A binder for this site on the STAS/SEC14 domain-containing protein from Hymenobacter faced a mixed chemical problem. Aromatic side chains lay at both ends of the surface, with a short strand, several aspartates and arginines between them. Covering the nonpolar patches meant also accommodating polar groups, which are costly to take out of water unless they find new partners.

Target sequence: MAMHSLFDSPHLTLWHDCTNQWLYVEWKGKQELEVIKESCTYVLQHVPLTGFTKVLNDSTQAVGNWTAASEWLGRDLFPRLSAVGFTHMAWVYAVDFNSRFSIDSTLRCATSLTIVTFDDLDAACTWLQHADELQPGVVHR

Starting minibinder, 67 residues: MENLTREEKLEFLKETKEHRLKAPESALELIAKKVEEGKATKQQYEIMKKNVESIKKTYEKAIKELE

Predicted starting complex, target first:
């Protein structure tokens, strides 16, 4: 299994999962609006994301309340990911409940991508491996 | 959430539980179809089923703690 680092910071690491052919996003530690915006904006500007259609969004290690970022993530960032070519996101919940709440808050704002949430990383991988571009999941909200 | 009252948090969690299970349940149905087609394993189905139950239990616990 080959995992290649595309970006690494104290708050966020991106990997190219070459076996599964998806973007693996690993959030780390305390998150807040400005850190999230800076990290995501930098990634969009400098990391080569063309070619990806699937993202495994691993928030298990995220902490803190970042509901202030919900609208920006759901209404600005996710449409920009869709424009790059992403169609499916498996989003693994944070163990920290404030971050879990922030994920749910973001999903209320989301208008793009087929997004399914998981408590378990293996479940997320299983779904993402079988997700078809032709028909997104029935309901992602 | 920072400024929500206990009652507002409780209502948010109850509504979120209703909506947050729909996509995981649809994902479980997809994997069940893939098992029928020989494209996924029964073990993968069980992993997905446990995921749905875990999400449900998490919201039930959070709701109970606020009630």

All structures and binding effects here came from computational prediction, not from experiment. The binder laid two helices across the site. Each design was made from, and compared with, the best one so far, called the reference. Substitutions always refer to the binder, and residues numbered above 67 belong to the target.

## Design 1

T16→Q + N51→F changed a polar residue on each helix. T16, on helix 1, touched target D104 and hydrogen-bonded to R108. N51, on helix 2, lay against target F118 and A123 and bonded to the D119 backbone. Predicted affinity turned out far lower, and no reliable binding arrangement emerged. Phenylalanine could not make that backbone bond and may have been too bulky, though its effect was not isolated.

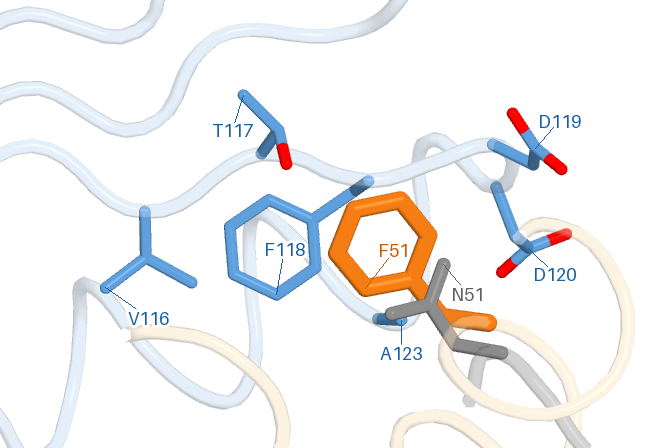
N51→F laid onto the reference pose near target F118, D119 and A123, with the old side chain gray, the new one orange and target residues blue. These views use one predicted model apiece and draw its polar contacts as dashes; the description keeps to bonds found in a majority of the models.

## Design 2

F12→P + K22→R altered helix 1, where F12 rested on target F101, D104 and R108 and K22 had no lasting partner. The pair made modelled binding much weaker. P12 only grazed R108, and binder E15 lost its salt bridge to that arginine. Proline lacks a backbone amide hydrogen, so it probably disturbed the helix as well as removing an aromatic surface.

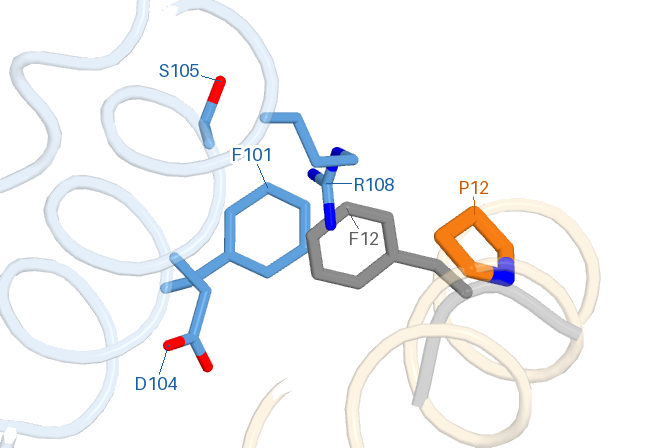
F12→P beside target F101, D104 and R108.

## Design 3

In E2→D + A23→L + K34→R + Q44→I, the old residues respectively brushed target N65 and met V116, H130 and T126. Compared with the reference, the set produced much looser predicted binding. L23 lost V116, R34 turned toward target E133 and L134, and I44 touched T126 and H130. Binder L4 and F12 also lost contacts far away, suggesting that the whole binder had shifted.

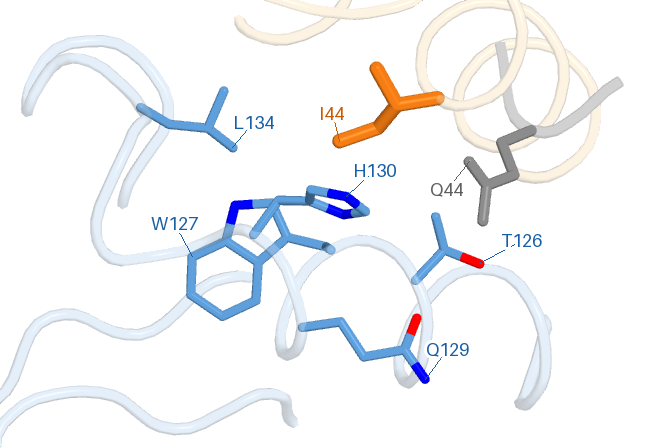
Q44→I near target T126, W127 and H130.

## Design 4

M1→F + H19→W enlarged the N-terminal residue, which touched target F101, and a helix 1 residue without a regular partner. With these substitutions, the target was expected to be held far more weakly. Both new side chains found surfaces, F1 on target F97 and F101 and W19 on L107, R108 and R141. However, binder F12 left R108, and R20 left D104 and L107, so the added bulk may have displaced existing packing.

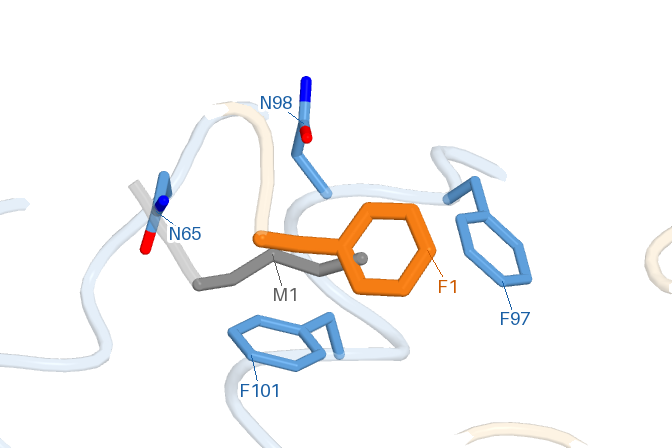
M1→F beside target F97 and F101.

## Design 5

K39→R + M48→H + N51→T + T58→K mainly concerned helix 2. M48 sat among target F118, A123, T126 and W127, N51 bonded to the D119 backbone, and T58 touched R100. In the loop, the K39 backbone bonded to target H130. The computed result was much weaker binding, without a dependable placement. A polar ring in the methionine's niche and a lysine beside R100 were both plausible liabilities.

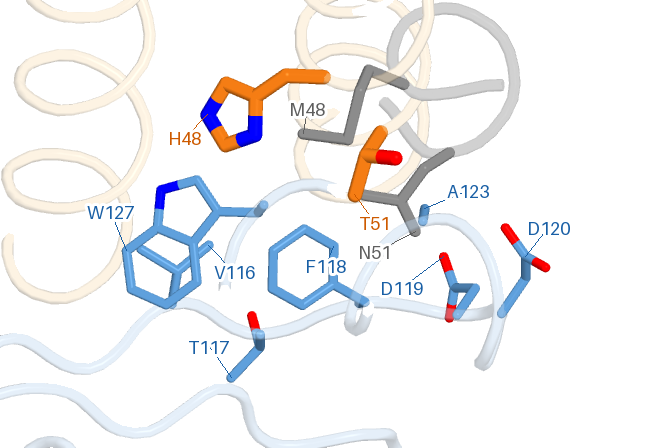
N51→T + M48→H near target F118, D119, A123 and W127.

## Design 6

F12→I + E15→I + R20→F + I55→Q replaced the ring on target F101, the salt bridge to R108, an arginine against D104 and L107, and an isoleucine on F118 and D119. Predicted affinity turned out about the same, and the reference was kept. I12 and I15 made little or no contact, but F20 covered target D104, L107 and R108, while Q55 retained the old contacts and added a hydrogen bond to T117. Gains may have offset losses.

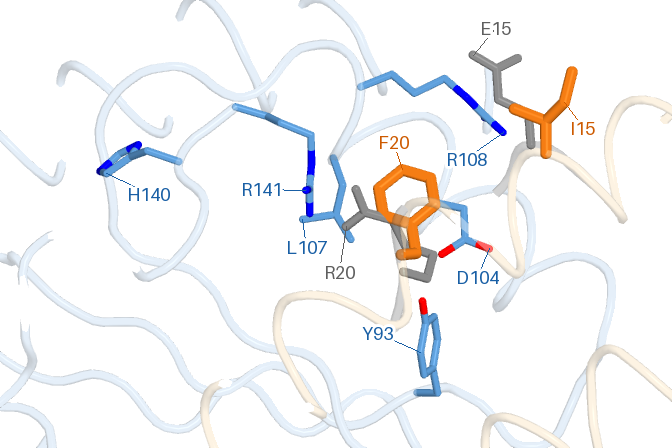
R20→F + E15→I near target D104, L107 and R108.

## Design 7

E2→L + T16→S + A23→I + S54→K changed residues that respectively skimmed target N65, engaged D104 and R108, touched V116 and hydrogen-bonded to D119. Together they made predicted binding far weaker. I23 stayed on V116 and K54 bonded to the D119 backbone, but S16 had no stable partner, and binder F12 lost D104 and R108. Loosening at that end of helix 1 was a possible cause.

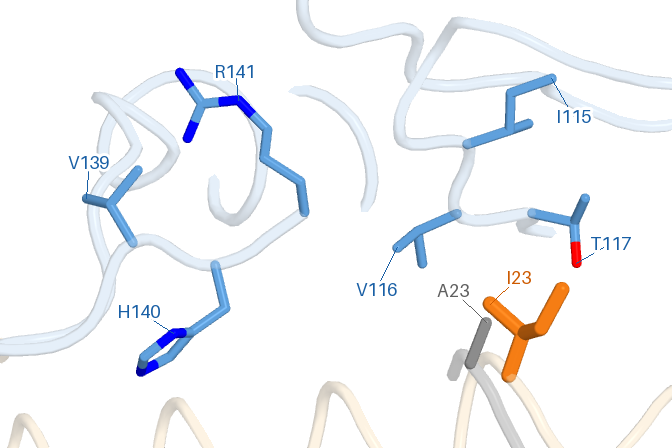
A23→I beside target V116, T117 and V139.

## Design 8

T16→W + N51→Y + I55→K + Y59→K affected the contacts of T16 with target D104 and R108, those of N51 and I55 with F118 and D119, and the hydrogen bonds of Y59 to Y93 and D104. Against the reference, this produced far looser modelled binding, and the binder's position was uncertain. Large rings may have crowded the interface, while flexible lysines probably replaced the packing residues poorly.

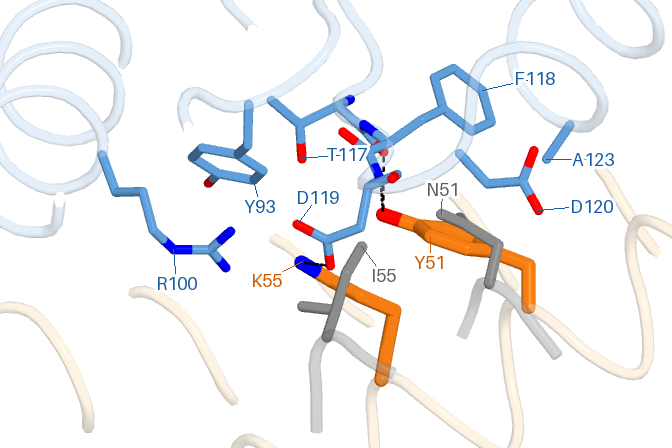
N51→Y + I55→K near target Y93, F118 and D119.

## Design 9

M48→D + N51→R put charges at two helix 2 positions that both lay against target F118 and A123. Were the pair adopted, the target would be held much more weakly, according to the prediction. No convincing complex formed. Burying a carboxylate among nonpolar groups carries a large desolvation cost, which made D48 a likely problem, although R51 could also have been too long.

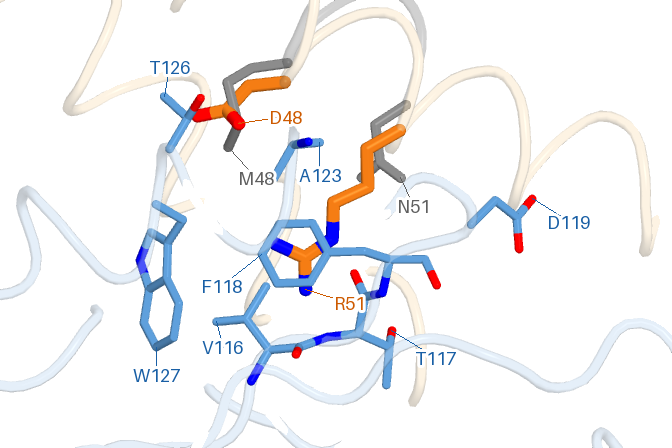
N51→R + M48→D laid onto the reference pose near target F118, A123 and W127.

## Design 10

K34→R + M48→Y replaced the lysine on target H130 and the methionine beside F118 and W127. Much weaker binding was computed, with no trustworthy pose to inspect. Methionine can bend to fit an irregular hollow, and the rigid tyrosine may not have fitted, but the contribution of R34 could not be separated.

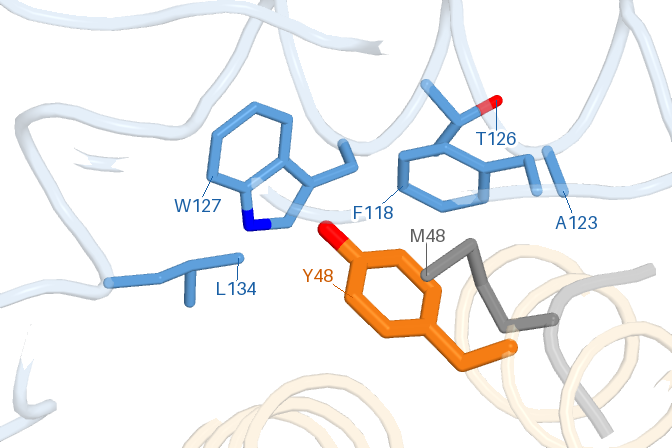
M48→Y among target F118, A123, T126 and W127.

## Design 11

M1→L + K34→R made conservative changes to residues touching target F101 and H130, respectively. Modelled affinity came out far lower. L1 kept F101 and R34 formed a salt bridge with target E133, but binder K39 lost its backbone bond to H130, L4 lost F101, and F12 lost D104. The new ion pair apparently did not compensate for losses at both ends.

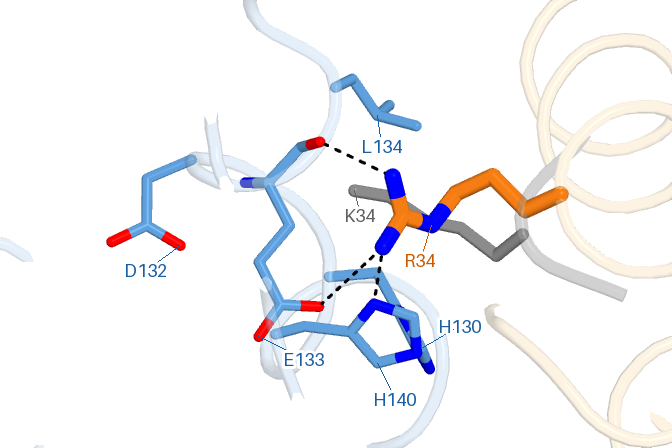
K34→R near target H130 and E133.

## Design 12

P24→N + S26→E changed helix 1, where P24 rested on target V116 and S26 made no consistent contact. The pair made predicted binding stronger and became the reference. N24 hydrogen-bonded to the backbone of target T117, as did binder R20, although T16 lost its bond to R108. Pairing with the strand backbone probably helped, and removing proline may have relaxed the helix. E26 found no partner, but an indirect contribution remained possible.

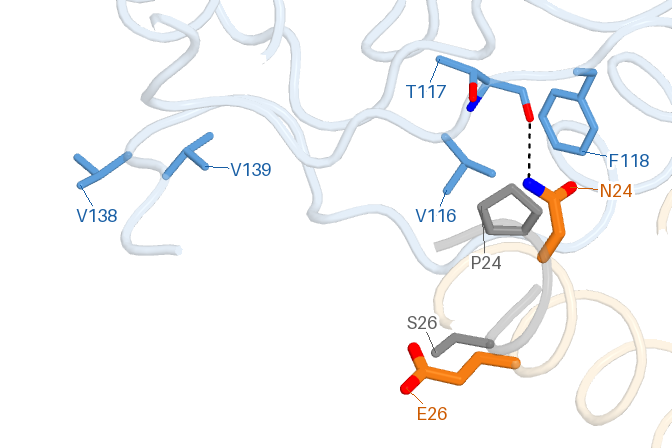
P24→N + S26→E with target V116, T117 and F118.

## Design 13

T16→S removed a methyl group from a residue that now only brushed target Y93 and D104. Relative to the new reference, it produced looser predicted binding. S16 gained a hydrogen bond to D104, but binder R20 lost its bond to the T117 backbone, A23 lost V116, and L30 lost H130. The local gain seemed to come at the expense of the fit further along the helix.

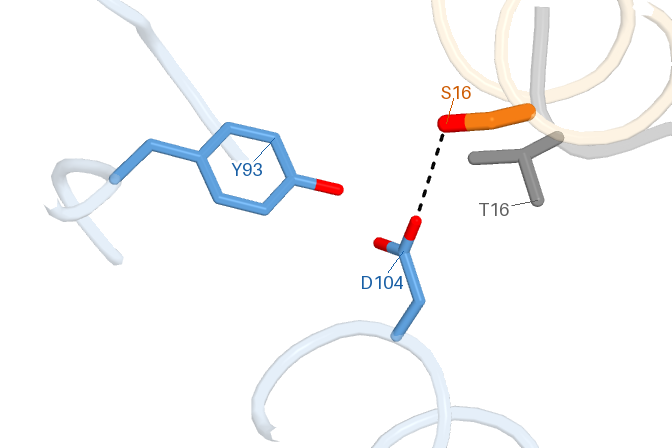
T16→S beside target Y93 and D104.

## Design 14

In M1→N + R20→P + I31→H + A40→N, M1 had touched target F101, R20 had engaged Y93, T117 and D119, and I31 and A40 had both met H130. With this set, the target was expected to be held far more weakly. N1 left F101, P20 touched only L107, and H31 scarcely reached H130, though N40 stayed on it. A proline within the helix and the loss of nonpolar packing could each have contributed.

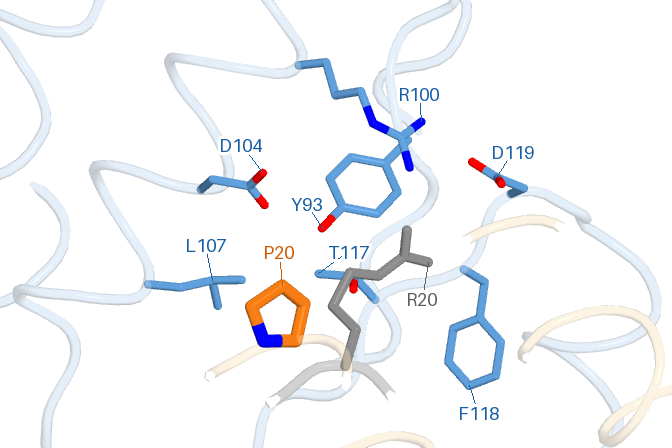
R20→P near target Y93, L107, T117 and D119.

## Design 15

R20→Q neutralized an arginine that bonded to target T117 and formed a salt bridge with D119, but also lay close to the positive R100. Tighter binding was computed, and the substitution was carried forward. Q20 kept a hydrogen bond to T117, while binder T16 regained D104 and N51 regained F118 and the D119 backbone. Relief of charge repulsion and a better central fit probably outweighed the lost salt bridge and some lost contacts with V116 and H130.

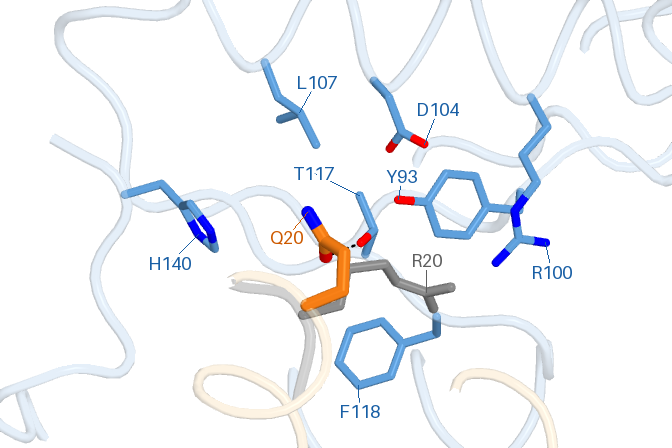
R20→Q near target Y93, R100 and T117.

## Design 16

T16→S + H19→L + I47→R + N51→S involved both helices. T16 touched target D104, H19 had no steady partner, I47 lay on D122 and A123, and N51 met F118 and A123 and bonded to the D119 and D120 backbones. Predicted affinity turned out higher, and all four were kept. R47 formed salt bridges with target D120 and D122, S51 preserved the D119 backbone bond, and S16 and L19 both engaged R108. Charge complementarity was a plausible reason, although no substitution was isolated. Since T16→S alone had been unfavorable earlier, it either depended on its new neighbors or was offset by the other changes.

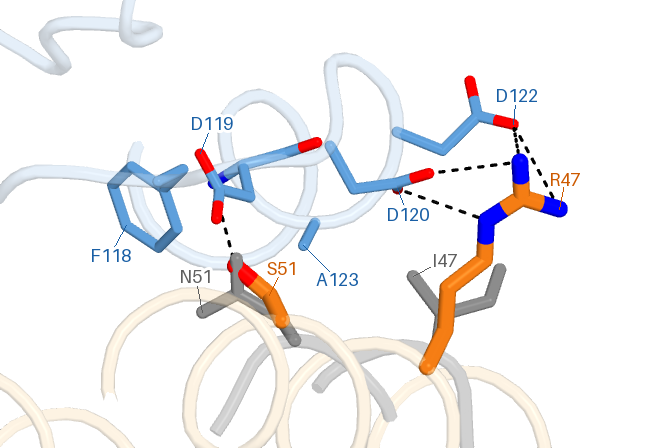
N51→S + I47→R near target D119, D120 and D122.

## The resulting binder

Design 16 was the best overall, with predicted binding far stronger than at the start. It carried T16→S + H19→L + R20→Q + P24→N + S26→E + I47→R + N51→S.

Final sequence: MENLTREEKLEFLKESKELQLKANEEALELIAKKVEEGKATKQQYERMKKSVESIKKTYEKAIKELE

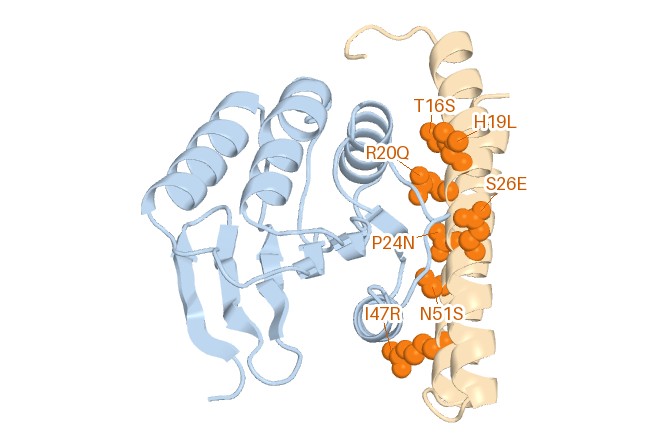
The final complex, with the target pale blue, the binder pale orange and side chains that differ from the start as orange spheres.

The predictions favored nonpolar packing at both ends of the site. Binder M1, L4, F12 and L13 gathered around target F101, while A27, I31 and the flexible M48 covered the region around T126, W127 and H130. In between, they favored neutral hydrogen-bonding side chains: Q20 and N24 for target T117, small S51 and S54 for D119, and Y59 for Y93 and D104. Charges suited places with opposite partners, R47 by target D120 and D122 and E15 by R108, although E15 and F12 were replaceable in one combination.

The predictions disfavored designs with new prolines in helix 1, bulky residues at position 51, arginine at 34, or histidine, aspartate or tyrosine at 48, though all were tested alongside other changes. The clearest single lesson came from binder position 20, where a neutral amide was preferred to an arginine whose salt bridge brought it close to target R100.